# Remodelling a minibinder against a Dyadobacter toprim domain-containing protein

The target is a toprim domain-containing protein from an unclassified Dyadobacter, possibly just one domain of it.

Target sequence: MVFITIYALGLQNDSGGYELRNSCTKLASSPRDITTIDVGASTVSVFERMFDFLSYKTIMIQTVEVPENHVILNSISLFERSRSFLERHSQINLYLDRDTAGLKCSSVAKGISEKYNDASPLYDGFKDLNHWLISIT

Starting 93-residue minibinder: MLKLNFSKVEIEKVKNKNGKEVWFPFGPLDENGKKIMLVNLTKEFTSKKAVLKDLKKPIKEFDKMSKDSSLDKGEALIFSFVKEALEELKKKQ

A model of the two together, with the target as the first chain:
């Protein structure tokens, strides 16, 4: 087993499952769910996957933080599951991938409510926040 | 230089999917937020000392991940921050 990486980063989701990542694998422990981080804020930022969220936190260390809630979808297919929580907020900032699925999701969300803001132009020219992070280091 | 702040990484007890209490290093991302966990895919640790004894392994693995040019460079940077945080945790003990 010399070639098998045995450690991974894990992010617990709202149902007690884990989203797991290392260099070799992308795994999920059942059950699958979104991850909600609620600090009582009126604004929420939404990330597609764990590494997008970690990249965001890395960037925000350099700025004055305004309190906000966070949601990590863990899969773009879980966006509908997140809506009941998201739509309680006064502003919802979407940090999704700039691929067909992510851009479509953002477009659909903006059609549902004006509270949705597509924040992905921040990393225009890059697939996601994590790839953009590399470019600014 | 950019950094992901894992300076508050601690070894904590959590319940696994079977309800068993196990120990992991964690980096709180904010005071009330979810924590990033270090997971050994092949075993669980039942004491804080067991995690501490094992720390050399994940430090080495994340260092390799951060330096392997054949891997996703975006993830490599995050792995380098994790390696640094684990080194700090080890030094504090």
């Amino acid at each position: 087993m010399v070639f098998i990486t045995i450690y991974a980063l894990g992010l617990q989701n709202d149902s007690g499952g884990y989203e797991l990542r290392n260099s070799c694998t992308k795994l999920a422990s059942s059950p699958r769910d979104i991850t909600t981080i609620d600090v009582g804020a009126s604004t929420v930022s939404v990330f597609e996957r764990m590494f997008d969220f970690l990249s965001y936190k890395t960037i925000m260390i350099q700025t004055v933080e305004v309190p906000e809630n966070h949601v990590i979808l863990n899969s773009i297919s879980l966006f509908e599951r997140s809506r009941s929580f998201l739509e309680r907020h006064s502003q919802i900032n979407l940090y999704l991938d700039r691929d067909t699925a992510g851009l479509k999701c953002s477009s659909v969300a903006k059609g549902i409510s004006e509270k949705y803001n597509d924040a992905s132009p921040l990393y225009d020219g890059f697939k996601d926040l994590n790839h953009w992070l590399i470019s600014i280091t | 230089m950019l950094k992901l702040n894992f300076s508050k990484v601690e070894i904590e007890k959590v319940k696994n999917k079977n309800g068993k209490e196990v120990w992991f290093p964690f980096g709180p991302l904010d005071e009330n937020g979810k924590k990033i966990m270090l997971v050994n895919l092949t075993k669980e640790f039942t004491s804080k000392k067991a995690v501490l004894k094992d720390l050399k392994k994940p430090i080495k693995e994340f260092d390799k991940m951060s330096k392997d040019s054949s891997l996703d460079k975006g993830e490599a940077l995050i792995f380098s921050f994790v390696k640094e945080a684990l080194e700090e945790l080890k030094k504090k003990q």

The structures and all effects on binding come from prediction, and none is measured.

The binder lays its third strand along the target, with Met37, Val39 and the following loop residue Leu41 making backbone hydrogen bonds to target Gly10, Ala8 and Ile6. Its first helix gathers around target Tyr7. Its second covers target Phe51, Leu54 and Leu133, and contributes a salt bridge from Glu75 to target Arg21. This design is the initial reference, and each variant is built on the best design so far and compared with it.

## 1. L29P

If L29P is introduced, predicted binding stays about the same. The binder's loop residue Leu29 touches target Phe53 and makes a backbone hydrogen bond to target Lys57. Proline keeps neither contact, so they seem dispensable here.

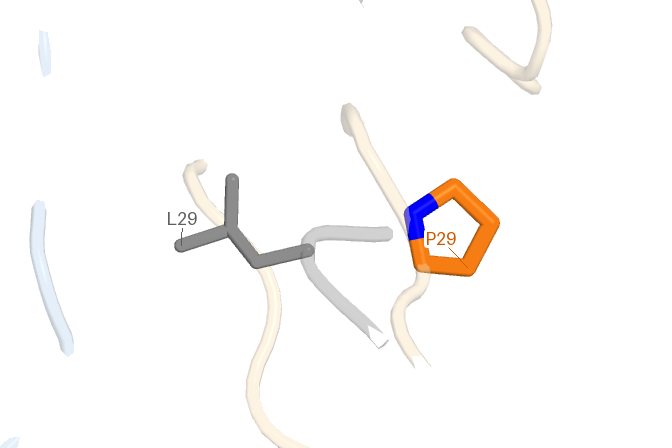
L29P, with the old binder overlaid on the new pose and no target residue near enough to draw; in close-ups, old side chains are gray, new ones orange and target residues blue. Throughout, dashed lines are the polar contacts of just the one model drawn; the text counts only contacts that most of the models share.

## 2. M37S/F79E

With M37S/F79E, the binder is expected to bind far worse. Met37 lies against target Tyr18, and Phe79, in the second helix, against target Asn22, Ser23 and Phe51. The variant cannot be placed reliably. Trading two large hydrophobic groups for a small polar one and a charge plausibly undermines both patches, though their shares cannot be separated.

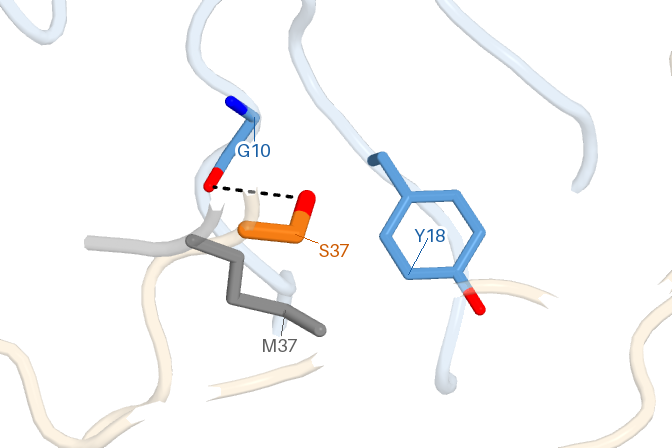
M37S with target Gly10 and Tyr18.

## 3. L77Y

The L77Y variant's predicted affinity probably stays level with the reference. On the second helix, tyrosine keeps leucine's contact with target Leu133 and also reaches Ile134 and Thr137. There is apparently room for a ring, but little reward.

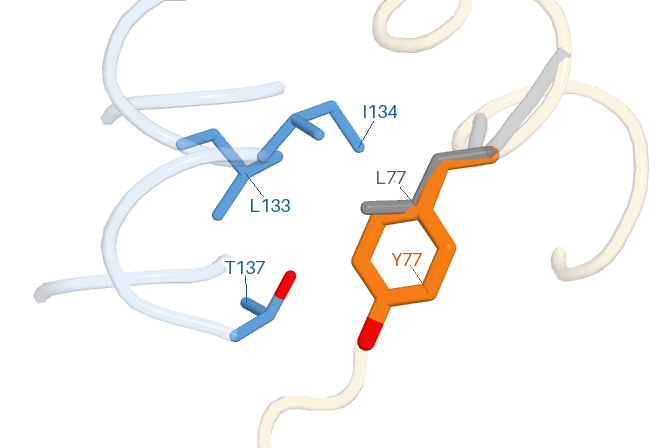
L77Y with target Leu133, Ile134 and Thr137.

## 4. L4K

Introducing L4K leaves modelled binding about where it was. Leu4, in the binder's N-terminal loop, rests on target Leu54, Lys57 and Thr58, whereas lysine meets Ile61. Binder Phe6 now contacts target Leu54, perhaps compensating.

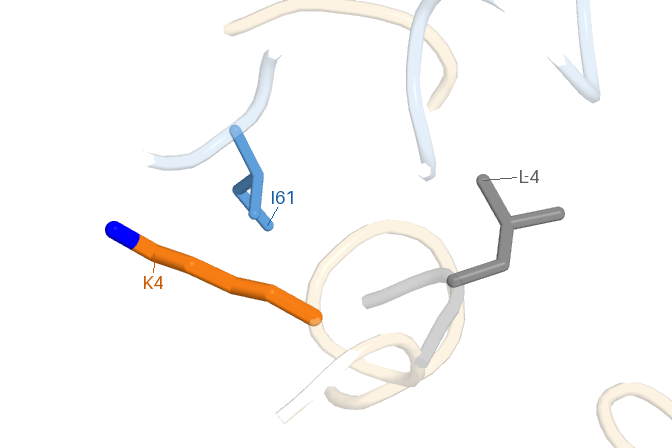
L4K with target Ile61, the old binder overlaid on the new pose.

## 5. P58L

If P58L is made, the binder should bind equally well, according to the prediction. Proline and leucine both sit against target Tyr7 from the first helix, suggesting that either nonpolar side chain serves.

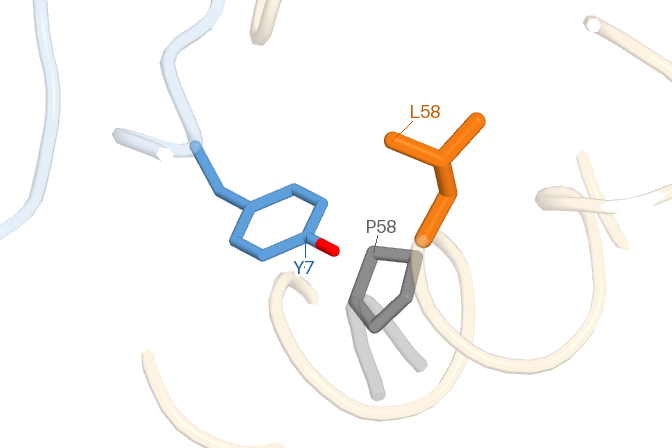
P58L with target Tyr7.

## 6. N40L

The N40L variant's computed affinity probably matches the reference. Asn40, on the third strand, lies against target Tyr7 and hydrogen bonds to it; leucine only grazes Ile6 and Tyr7. A new hydrogen bond from binder Thr42 to the target Ile6 backbone may offset the loss.

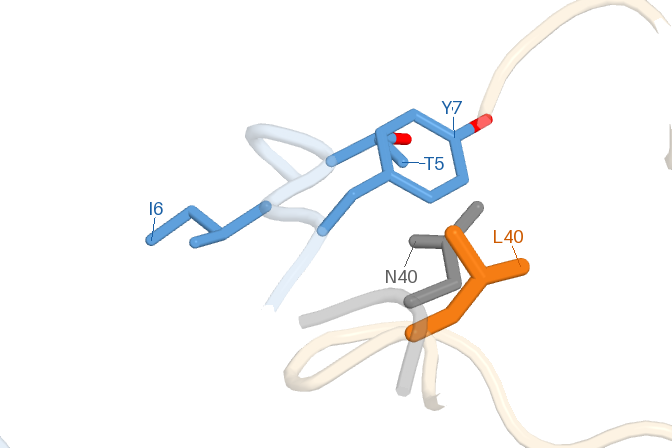
N40L with target Thr5, Ile6 and Tyr7.

## 7. D72P

If D72P is introduced, binding is predicted to improve. Asp72, in the loop before the second helix, only brushes target His131, and proline has no lasting target contact. Distant binder Met1 gains a backbone hydrogen bond to target Gln62, but the contacts offer no clear explanation. Proline may stiffen the entry into the helix. D72P joins the reference.

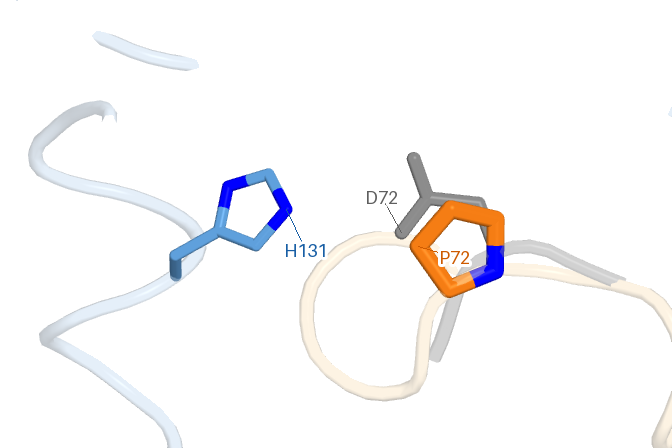
D72P with target His131.

## 8. V39I

With V39I, the binder is expected to bind just as well. Isoleucine preserves the strand's backbone bond to target Ala8 and its contact with Leu20, while adding Gly10 and Tyr18. The extra methylene fits without evident benefit.

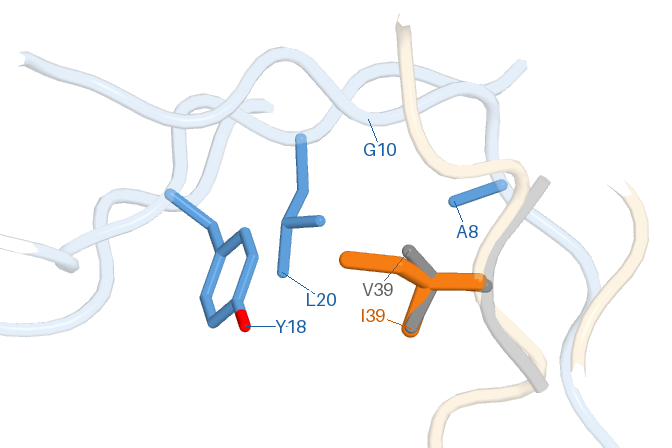
V39I with target Ala8, Gly10, Tyr18 and Leu20.

## 9. F79V

The F79V variant's predicted affinity probably sinks below the reference. Phe79 here bridges target Leu9, Asn22 and Phe51, and valine holds none of them. Hydrophobicity alone seems insufficient, so the ring's reach probably matters. This also fits the M37S/F79E result.

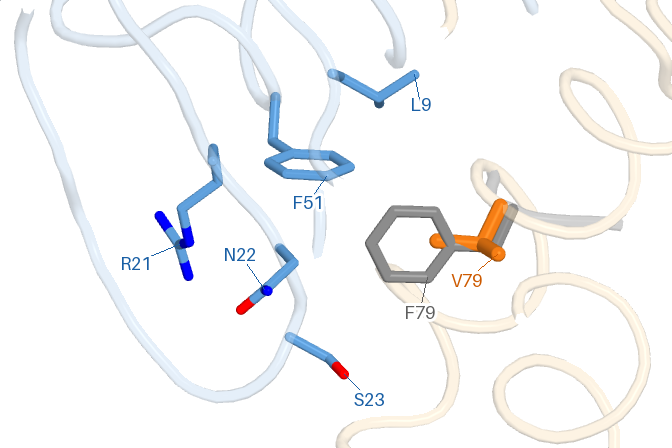
F79V with target Leu9, Arg21, Asn22, Ser23 and Phe51.

## 10. P58D/F62L

Introducing P58D/F62L weakens modelled binding. In the first helix, Asp58 stays against target Tyr7 and adds a hydrogen bond, but Leu62 loses phenylalanine's contacts with target Tyr7, Ala8 and Leu9. The missing ring is a plausible cause, although the new charge could also cost something.

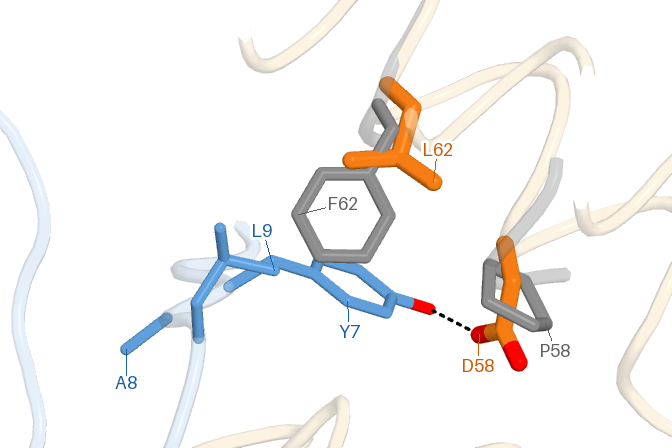
P58D/F62L with target Tyr7, Ala8 and Leu9.

## 11. V39M

If V39M is made, the binder is predicted to bind equally well. Like isoleucine, methionine keeps the backbone bond to target Ala8 and covers Gly10, Tyr18 and Leu20. This strand position appears to accept several aliphatic shapes.

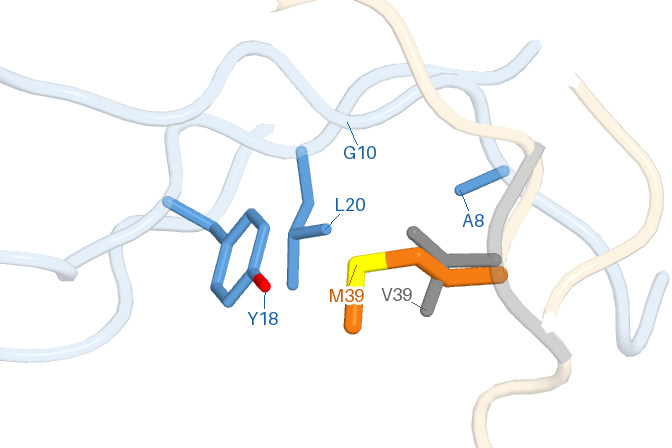
V39M with target Ala8, Gly10, Tyr18 and Leu20.

## 12. G27L

The G27L variant's computed affinity probably rises above the reference. Neither residue, on the binder's second strand, makes a persistent target contact. Nearby, however, binder Leu29 gains target Ile37, and binder Lys34 hydrogen bonds to the target Thr36 backbone. Replacing flexible glycine may steady the strand and position the following loop. G27L is carried forward.

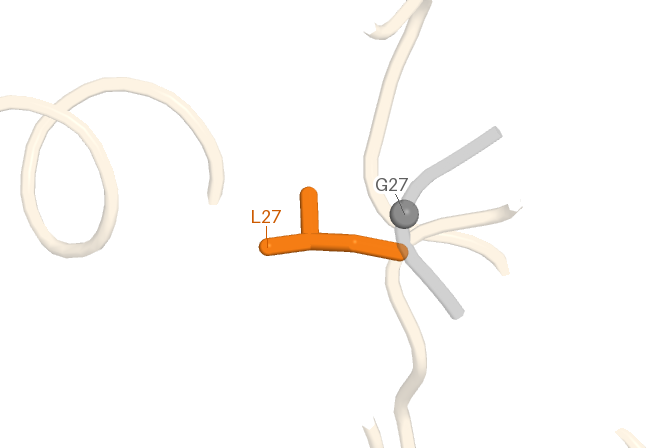
G27L, with no target residue near enough to draw.

## 13. N40L

If N40L is introduced into the present reference, binding is predicted to weaken. Both side chains touch target Tyr7, but binder Asn32 and Lys34 lose their hydrogen bonds to the backbone of target Asp38 and Thr36. The local contacts do not explain the decline. Since this replacement was neutral earlier, its effect seems to depend on the rest of the binder.

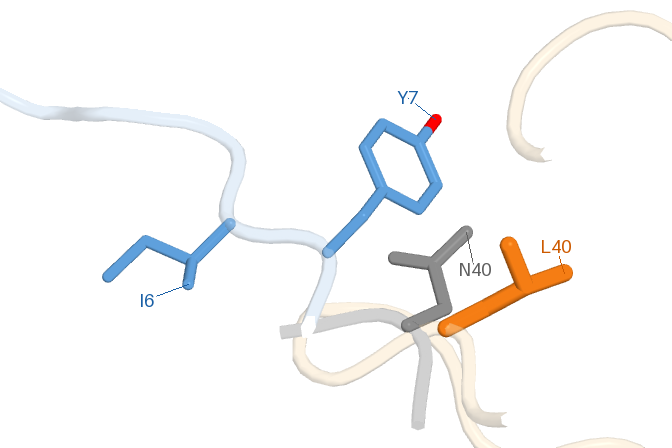
N40L with target Ile6 and Tyr7.

## 14. N32K

With N32K, the binder is expected to bind about as well. Lysine gives up this loop's hydrogen bond to the target Asp38 backbone and finds no stable partner. That bond alone appears to matter little.

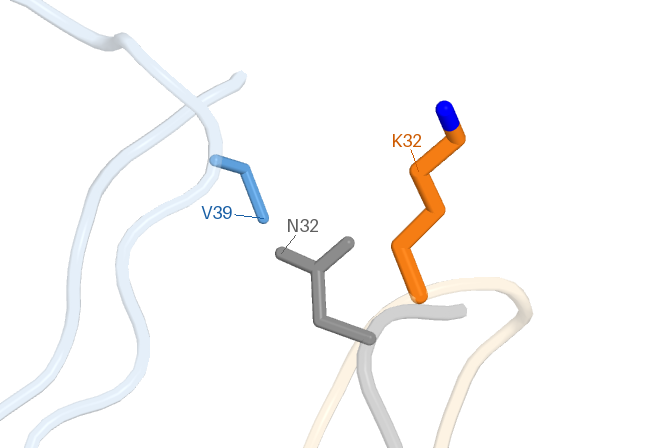
N32K with target Val39, the old binder overlaid on the new pose.

## 15. K92E

The K92E variant's predicted affinity probably stays level with the reference. Neither residue engages the target from the end of the second helix, which may be why the charge reversal is tolerated.

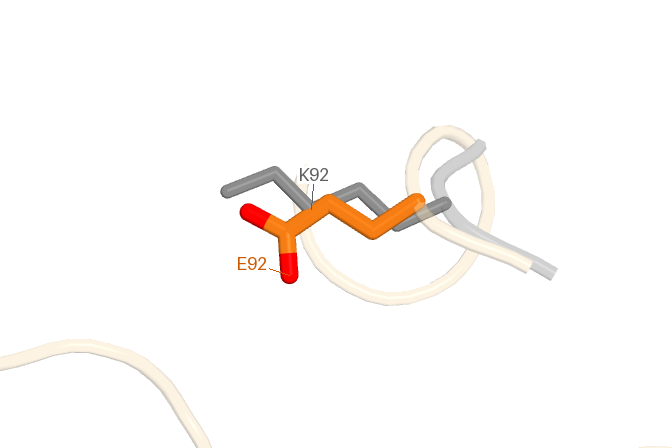
K92E, with no target residue near enough to draw.

## 16. P28H/K35H

If P28H/K35H is introduced, modelled binding improves. Position 28, on the second strand, has no sustained target contact before or after. On the third strand, Lys35 only skims target Gly10, Leu11 and Gln12. His35 extends the backbone pairing to Gln12, and both hydrogen bonds to and rests against Gln12 and Tyr18.

Histidine's polar ring suits such partners, but relieving the second strand of proline could also help. Neither replacement can be credited alone, and both enter the reference.

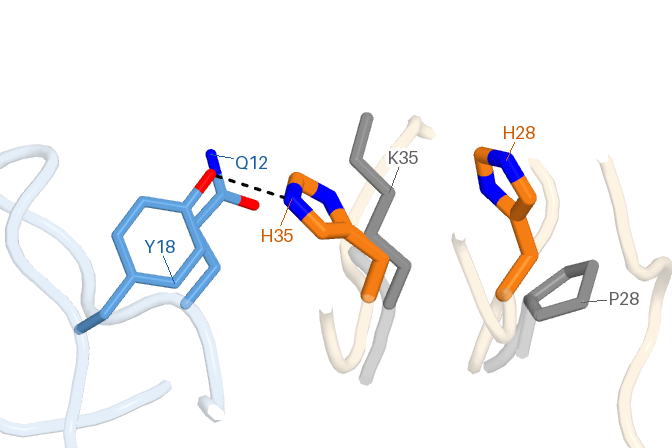
P28H/K35H with target Gln12 and Tyr18.

## 17. L29R/K64W

If L29R/K64W is made, the binder is predicted to bind worse. Arginine loses Leu29's hydrophobic contacts with target Ile37 and Phe53, while Trp64, replacing an uninvolved lysine in the first helix, just grazes target Phe3. Charge may suit the position 29 patch poorly, but proline was tolerated there earlier, and tryptophan could be responsible.

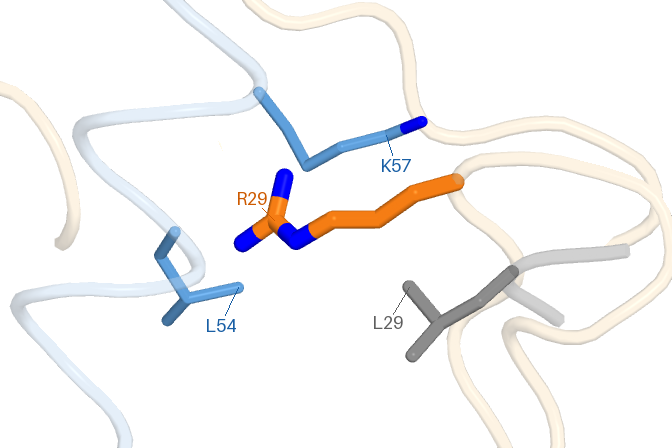
L29R with target Leu54 and Lys57, the old binder overlaid on the new pose.

## 18. H35P

The H35P variant's computed affinity probably remains level with the reference. Proline gives up the hydrogen bonds to target Gln12 and Tyr18, and only brushes Gly10 and Leu11. A new salt bridge from binder Asp30 to target Lys57 may compensate. Either way, His35's contacts seem dispensable, which cautions against attributing the earlier gain to them.

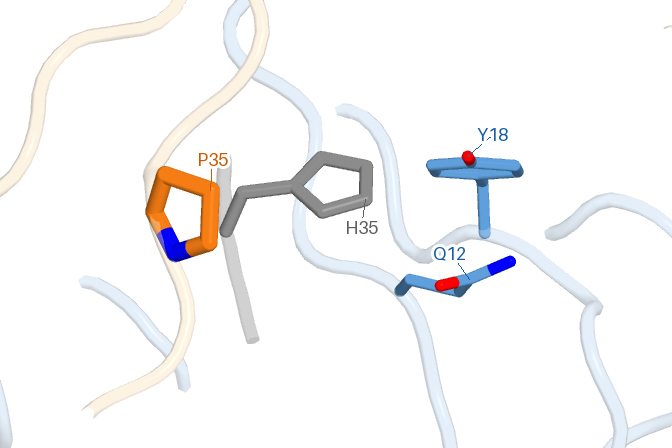
H35P with target Gln12 and Tyr18.

## 19. L29I/P58V

Introducing L29I/P58V leaves predicted binding about the same. Ile29 still meets target Ile37 and Phe53, and Val58 still meets target Tyr7. Both preserve nonpolar character, which seems sufficient.

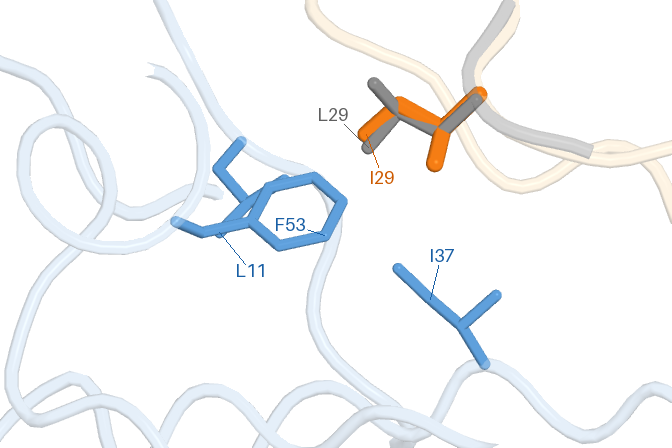
L29I with target Leu11, Ile37 and Phe53.

## The resulting design

The best design is variant 16, carrying G27L/P28H/K35H/D72P. It is predicted to bind far better than the start, and its interface is modelled with confidence.

Final sequence: MLKLNFSKVEIEKVKNKNGKEVWFPFLHLDENGKHIMLVNLTKEFTSKKAVLKDLKKPIKEFDKMSKDSSLPKGEALIFSFVKEALEELKKKQ

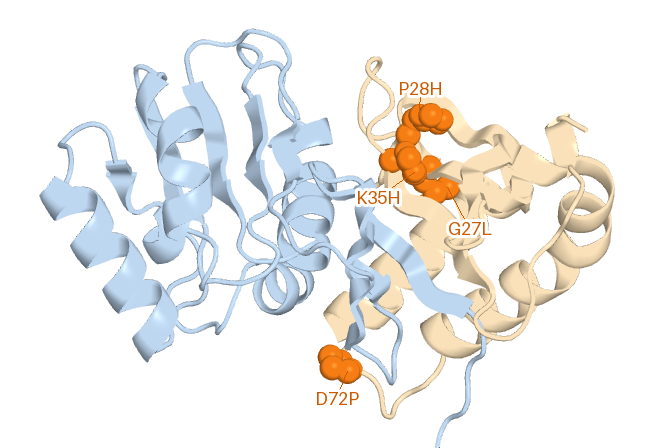
The final complex, with the target pale blue, the binder pale orange and side chains that differ from the start as orange spheres.

## What this target wants from a binder

The predictions favor a strand paired with target Ile6, Ala8 and Gly10, flanked by hydrophobic packing. Binder Ile36 and Ile78 cover the surface around target Leu54, and Glu75 pairs with target Arg21, though none of these is varied here. A large ring is favored at binder position 79, against target Phe51, and probably at 62, against Tyr7 and Leu9. Met37 is worth retaining, although its evidence comes from a double replacement.

Binder positions 39 and 58 accept several nonpolar side chains, 77 takes leucine or tyrosine, and 29 is comfortable with leucine or isoleucine. Asparagine is the safer choice at 40. Away from direct contact, the predictions favor Leu27 and Pro72, possibly for shaping the binder, along with the His28/His35 pair.

They argue against shrinking the aromatic anchors, against the charge-introducing pairs M37S/F79E, P58D/F62L and L29R/K64W, and against assuming that added contacts will strengthen binding.